Mutating an antibody Fv against a BrnT family toxin

The target was a bacterial toxin of the BrnT family. Its site was a largely hydrophobic surface of helix, strand and loop, bordered by charged residues.

Target sequence: MDVYFILNGVTFVWNDEKARINPQNYNGVTFQQATEAFFDPFLVVVDASRNGEARDAVIGLDKRWNLLYVVYIEREKDIIRLISARKATRKEREYYES

Starting Fv: VH: QVQLQESGPGLVAPSQSLSITCTVSGFSLKDNKMNWVRQPPGKGLEWLGMINPLSLKGYNSALKSRLSISKDNSKSQVFLKMNSLHTDDTARYYCARTGKKGKFYWGQGTTLTVSS VL: DIVLTQSPASLSASVGETVTITCRASGNIKDRLAWYQQKQGKSPQLLVYYASDLNDGVPSRFSGSGSGTQYSLKINSLQPEDFGSYYCQHFFDWLFTFGGGTKLEIK

No experiments stand behind these structures or binding outcomes; all are predictions. Binder residues are marked HC (heavy chain) or LC (light chain), and unmarked residues belong to the target. Numbering is sequential along each chain. Each mutant was built on, and compared with, the best design so far, called the working design.

1. HC Lys33→Asp and HC Leu56→Thr. The CDR-H1 lysine had lain against Pro41 and Phe42 and hydrogen-bonded to the Leu43 backbone; the CDR-H2 leucine had touched Val10, Phe38 and Phe39. Predicted binding went down, and the mutant could not be placed reliably. Either shorter, polar side chain may have suited its greasy surroundings poorly.

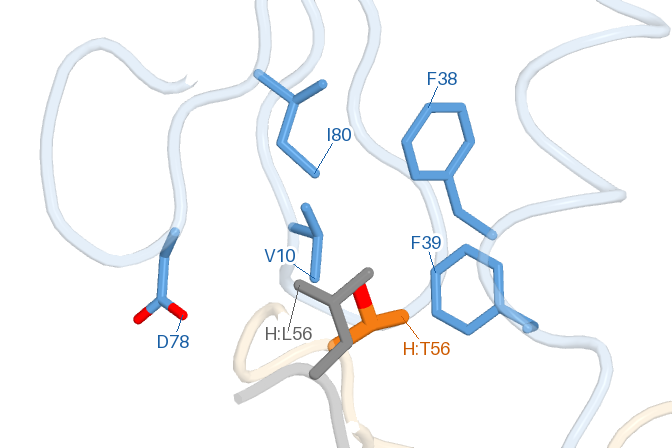
HC Leu56→Thr near Val10, Phe38 and Phe39, with the old side chain gray, the new one orange and target residues blue. Only one of the repeated predictions is pictured each time, with dashes for its possible hydrogen bonds; the text follows the consensus of the predictions, so the two can differ.

2. HC Leu56→Ile and HC Lys100→Trp. The leucine had met Val10, Phe38 and Phe39, and the CDR-H3 lysine Ser98. The prediction flagged a possible affinity loss. No dependable pose emerged, so neither isoleucine's branching nor tryptophan's bulk could be singled out.

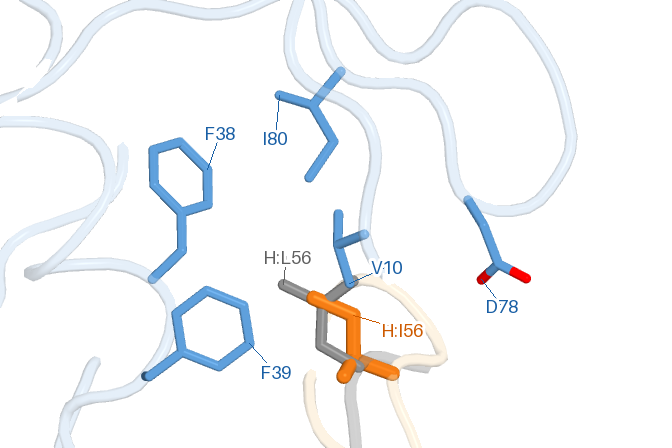
HC Leu56→Ile near Val10, Phe38 and Phe39.

3. LC Trp94→Phe. This CDR-L3 tryptophan had rested on Phe39, Pro41 and Lys63. Predicted binding strength seemed about level with the working design, which was retained. The phenylalanine kept only Phe39, suggesting that a smaller aromatic ring sufficed.

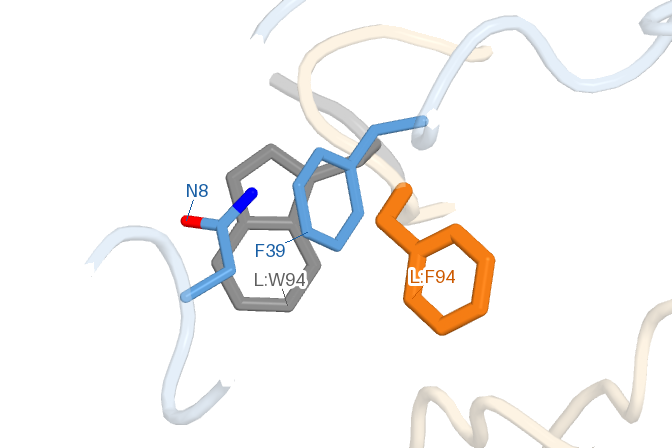
LC Trp94→Phe beside Asn8 and Phe39, with the old binder laid onto the new pose.

4. LC Trp94→Leu, at the same contact with Phe39, Pro41 and Lys63. When it was introduced, modelled binding declined. The pose became uncertain. Since phenylalanine had been tolerated, the position probably needed a flat ring as well as hydrophobicity.

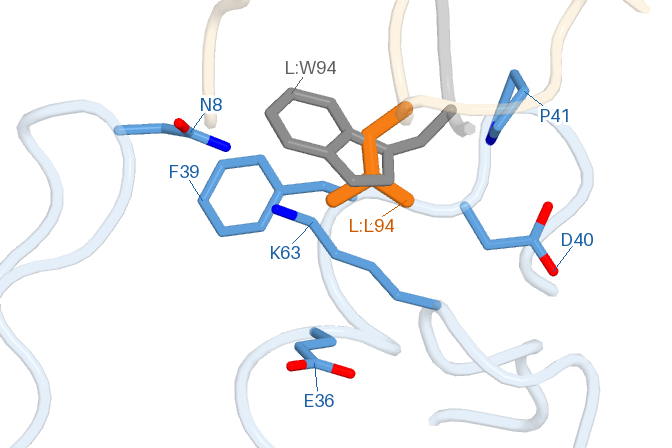
LC Trp94→Leu near Phe39, Pro41 and Lys63.

5. HC Gly99→Gln and LC Trp94→Phe. The CDR-H3 glycine had only grazed Phe42, while the tryptophan covered Phe39, Pro41 and Lys63. The predicted interaction was strengthened, and this became the working design. LC Phe94 met Glu36, Phe39, Asp40 and Lys63, and HC Leu56 reached Ile80. As the phenylalanine alone had been neutral, the glutamine or the pairing probably mattered. It still only grazed Phe42, so any effect was perhaps on loop shape.

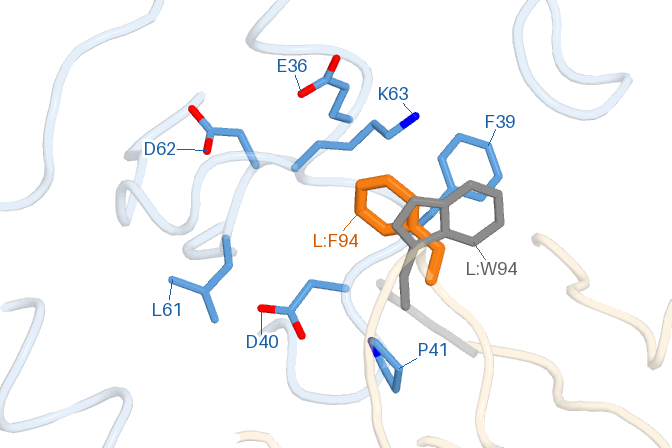
LC Trp94→Phe near Glu36, Phe39, Asp40 and Lys63.

6. HC Lys33→Leu. The lysine had contacted Pro41, Phe42 and the Leu43 backbone. Carrying leucine, the binder was predicted to bind better, and the mutation was kept. HC Leu33 touched only Pro41, which LC Phe94 also gained, while HC Pro53 lost Val45. Sparing a charge from burial against nonpolar residues plausibly outweighed the lost hydrogen bond.

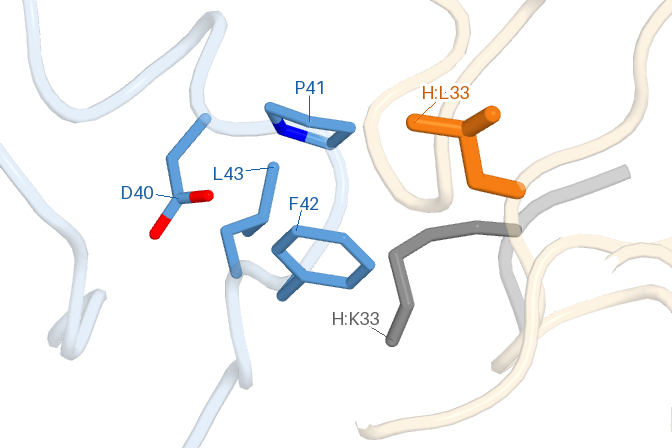
HC Lys33→Leu beside Pro41, Phe42 and Leu43.

7. HC Lys100→Tyr and HC Gly102→His, both in CDR-H3. The lysine had touched Ser98 and hydrogen-bonded to its backbone; the glycine had brushed Phe42. Predicted binding went down sharply, with no reliable pose. Two added rings may have crowded the loop, although their effects could not be separated.

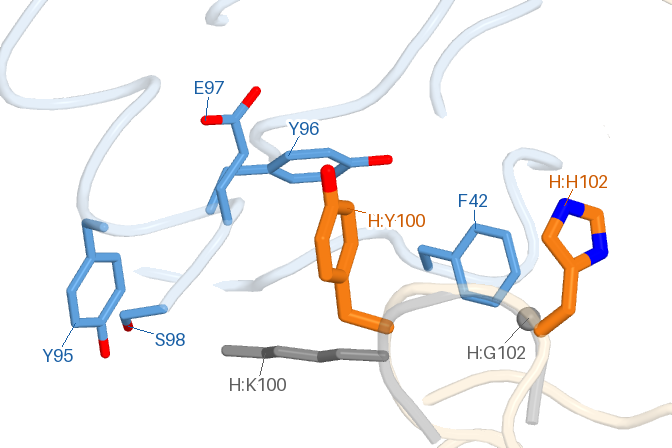
HC Lys100→Tyr and HC Gly102→His near Phe42, Tyr96 and Ser98.

8. HC Leu33→Lys and LC Phe94→Asn. The leucine had sat on Pro41, and the phenylalanine had spanned Phe39 to Pro41 and Leu61 to Lys63. The prediction flagged a possible large affinity loss. The complex could not be modelled confidently. Restoring lysine undid an earlier gain, and a small amide was probably a poor substitute for the ring.

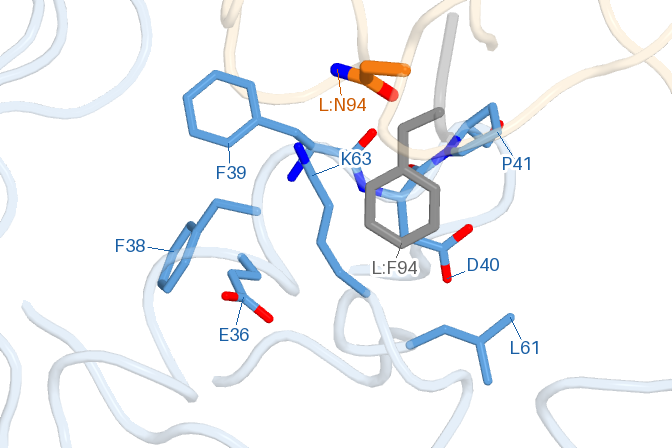
LC Phe94→Asn near Phe39, Pro41 and Lys63, with the mutant laid onto the earlier pose.

9. LC Lys30→Glu. This CDR-L1 lysine had no stable target contact in the working design. Computed binding strength seemed level, and the mutation was set aside. The glutamate skimmed Lys63 and Trp65. LC Arg32 gained a hydrogen bond to the Asp62 backbone, and LC Tyr50 met Phe42 and Trp65. These gains may have been offset as HC Asn52 lost Leu43 and LC Phe94 lost Asp40 and Pro41.

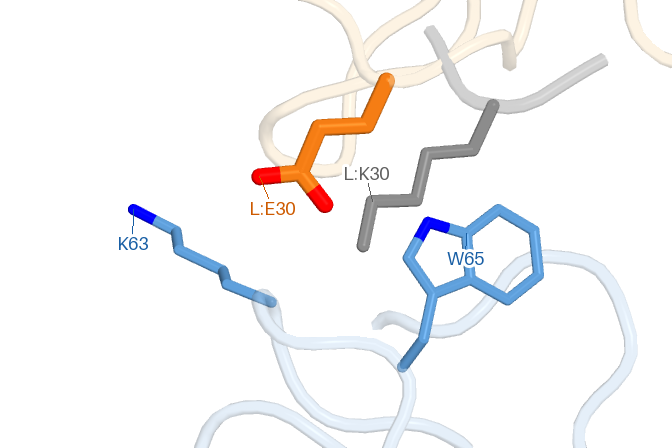
LC Lys30→Glu beside Lys63 and Trp65.

10. HC Gly102→Lys. The glycine had made only glancing contact with Phe42. With lysine introduced, predicted binding declined. The longer side chain did no more against Phe42, and LC Phe94 lost Asp40 and Pro41. It apparently brought charge to a hydrophobic spot without useful packing.

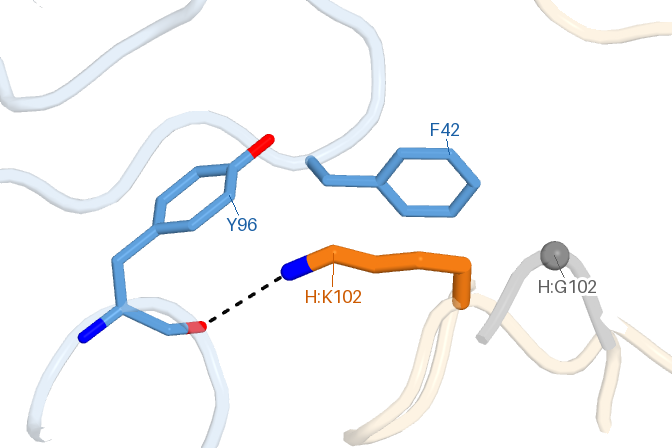
HC Gly102→Lys near Phe42 and Tyr96.

11. LC Phe91→Tyr and LC Phe92→Gly, in CDR-L3. The first ring had touched Phe42 and Trp65; the second residue had packed against Trp65 and hydrogen-bonded to it through its own backbone. The predicted interaction was preserved, and the working design stood. The tyrosine kept Phe42, the glycine skimmed Pro41, HC Pro53 regained Val45 and LC Phe94 lost Pro41. Ring contacts from these two positions to Trp65 thus appeared dispensable.

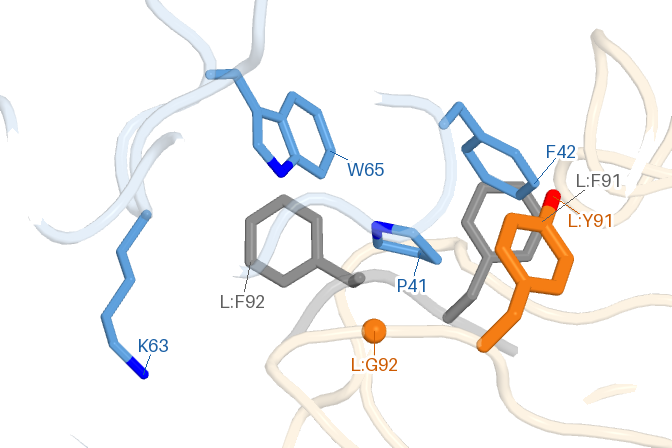
LC Phe91→Tyr and LC Phe92→Gly near Pro41, Phe42 and Trp65.

12. HC Gly102→Pro, again at the glancing contact with Phe42. Carrying proline, the binder was expected to bind better, and it became the working design. The proline packed against Phe42. Its compact, nonpolar ring probably suited that aromatic surface as lysine had not, and may have stiffened CDR-H3.

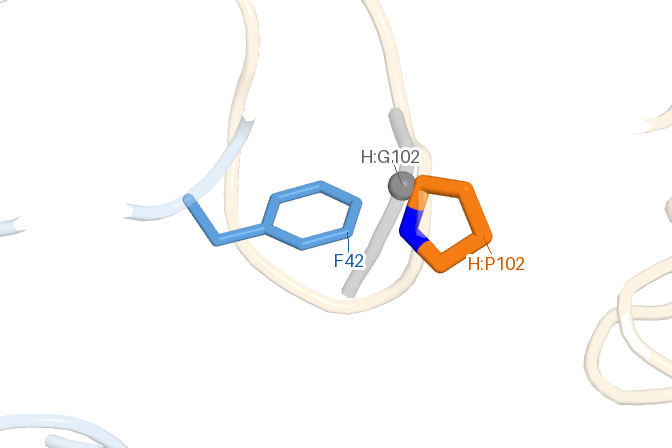
HC Gly102→Pro beside Phe42.

13. HC Pro53→Val and HC Leu56→Phe, in CDR-H2. The proline had grazed Val45, and the leucine had contacted Val10, Phe38, Phe39 and Ile80. Predicted binding went down. The valine met Leu43 and the phenylalanine kept the leucine's partners. However, HC Leu54 traded Val58 and Tyr72 for Leu43, and LC Phe94 lost Trp65. Added bulk or the missing proline may have displaced the loop.

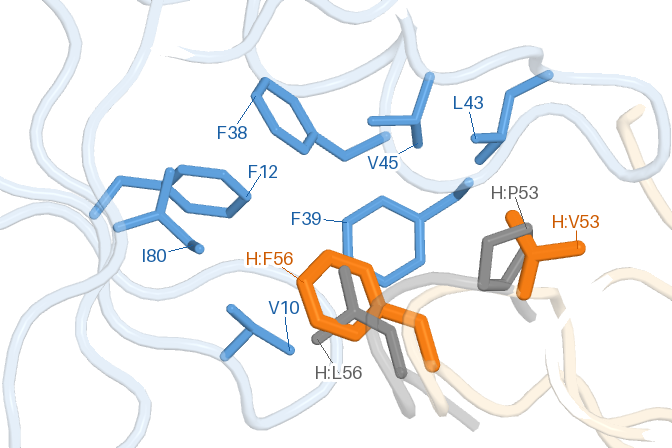
HC Pro53→Val and HC Leu56→Phe near Phe38, Phe39, Leu43 and Val45.

14. HC Asp31→Gly and HC Leu56→Phe. The CDR-H1 aspartate had no persistent target contact; the leucine lay against Val10, Phe38, Phe39 and Ile80. The prediction flagged a possible large affinity loss. The phenylalanine added Phe12 and LC Lys30 met Trp65, but HC Asn52 lost Leu43, LC Phe91 lost Trp65 and LC Phe94 lost Pro41. The larger ring may have unseated the Fv, or the glycine, which made no stable contact, may have loosened CDR-H1.

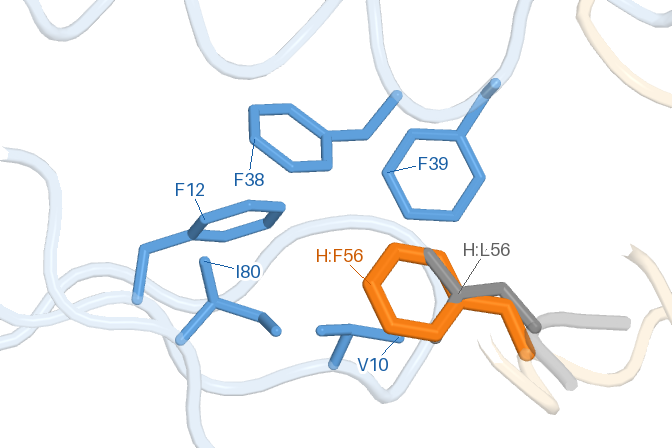
HC Leu56→Phe near Val10, Phe12, Phe38, Phe39 and Ile80.

15. LC Lys30→Glu and LC Phe91→Leu. The lysine had no stable partner, and the phenylalanine had touched Phe42 and Trp65. Predicted binding strength seemed higher, and both mutations were carried forward. The pose shifted, leaving the leucine just brushing Pro41 and Phe42. The backbone of LC Glu30 hydrogen-bonded to Trp65, and LC Arg32 bonded to the Asp62 and Lys63 backbones. HC Leu54 gained Leu43, while HC Asn52 lost Phe38 and Leu43, and HC Leu56 lost Phe38. Glutamate alone had been neutral in an earlier design, so the smaller leucine perhaps let CDR-L1 settle closer.

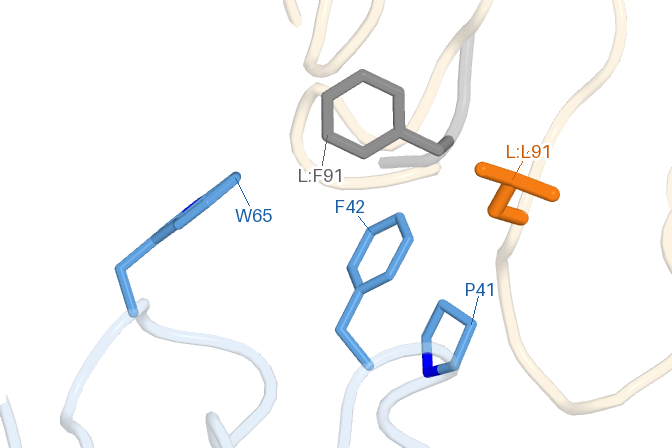
LC Phe91→Leu near Pro41, Phe42 and Trp65.

16. HC Leu33→Met. The leucine had rested on Pro41. When methionine was introduced, computed binding declined. Pro41 contact persisted and HC Asn52 regained its hydrogen bond to the Phe38 backbone, but LC Arg32 lost its bond to Lys63. The longer, more flexible chain may have fitted less snugly.

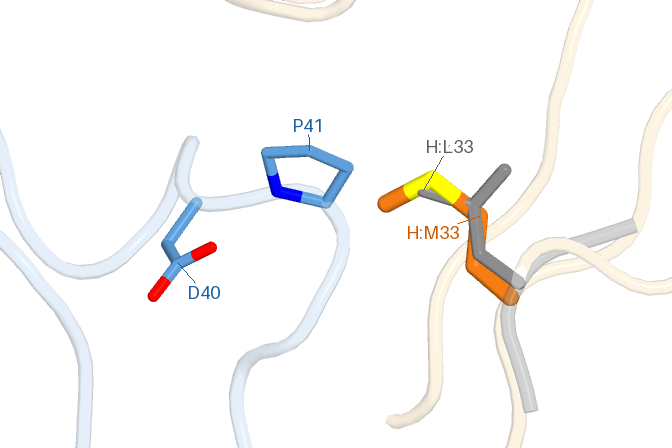
HC Leu33→Met beside Asp40 and Pro41.

17. LC Tyr50→Phe and LC Phe94→Ser. The CDR-L2 tyrosine had touched Phe42 and Trp65, and the phenylalanine Phe39. The predicted interaction was greatly weakened. LC Phe50 made no lasting contact, although the serine still touched Phe39. CDR-H2 regained contacts with Phe38 and Phe39, but LC Arg32 lost both its hydrogen bonds to the target backbone. Losing either the hydroxyl or the ring could have unsettled the light chain.

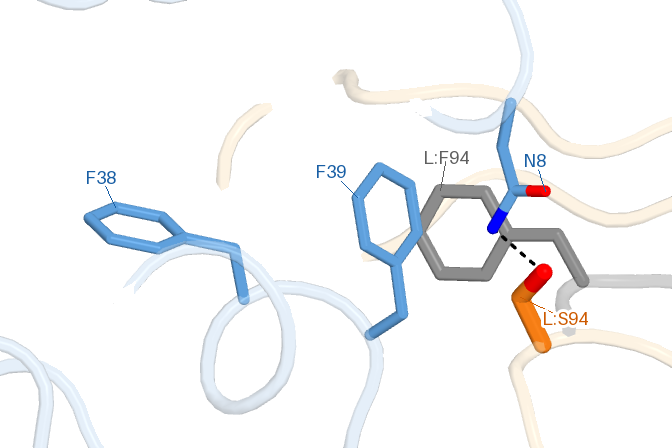
LC Phe94→Ser near Asn8, Phe38 and Phe39.

18. LC Phe96→Asn. This CDR-L3 ring had lain against Pro41. Carrying asparagine, the binder was predicted to bind far worse. The new residue made no stable target contact, and LC Arg32 lost its bond to Lys63, although HC Asn52 regained Phe38. The small polar side chain probably left a gap over the proline.

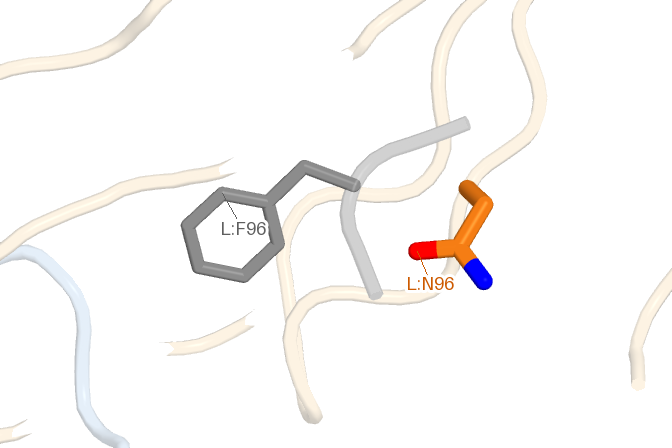
LC Phe96→Asn, with the old binder laid onto the new pose and no target residue close enough to draw.

The best design was mutant 15, with a confidently modelled interface and far better predicted binding than the start. It carried HC Lys33→Leu, HC Gly99→Gln, HC Gly102→Pro, LC Lys30→Glu, LC Phe91→Leu and LC Trp94→Phe.

Final Fv: VH: QVQLQESGPGLVAPSQSLSITCTVSGFSLKDNLMNWVRQPPGKGLEWLGMINPLSLKGYNSALKSRLSISKDNSKSQVFLKMNSLHTDDTARYYCARTQKKPKFYWGQGTTLTVSS VL: DIVLTQSPASLSASVGETVTITCRASGNIEDRLAWYQQKQGKSPQLLVYYASDLNDGVPSRFSGSGSGTQYSLKINSLQPEDFGSYYCQHLFDFLFTFGGGTKLEIK

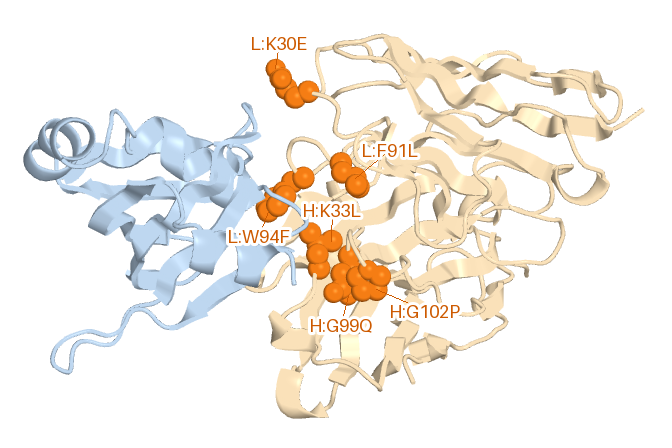
The final complex, with the target pale blue, the binder pale orange and side chains differing from the start as orange spheres.

The predictions favored nonpolar cover for the target's Phe39, Pro41 and Phe42: an aromatic ring at LC 94, phenylalanine at LC 96, leucine at HC 33 and proline at HC 102. In the best design, HC Leu54 lay against Phe38, Leu43, Val45, Val58 and Tyr72, and HC Leu56 against Val10 and Ile80. LC Tyr50 met Phe42 and Trp65, while LC Glu30 and LC Arg32 supplied hydrogen bonds along the Asp62 to Trp65 edge.

The predictions disfavored lysine at HC 33 or HC 102, methionine at HC 33, and loss of the ring at LC 94 or LC 96. Every replacement of HC Leu56 and both aromatic replacements of HC Lys100 also fared worse, though each was tested only alongside another mutation.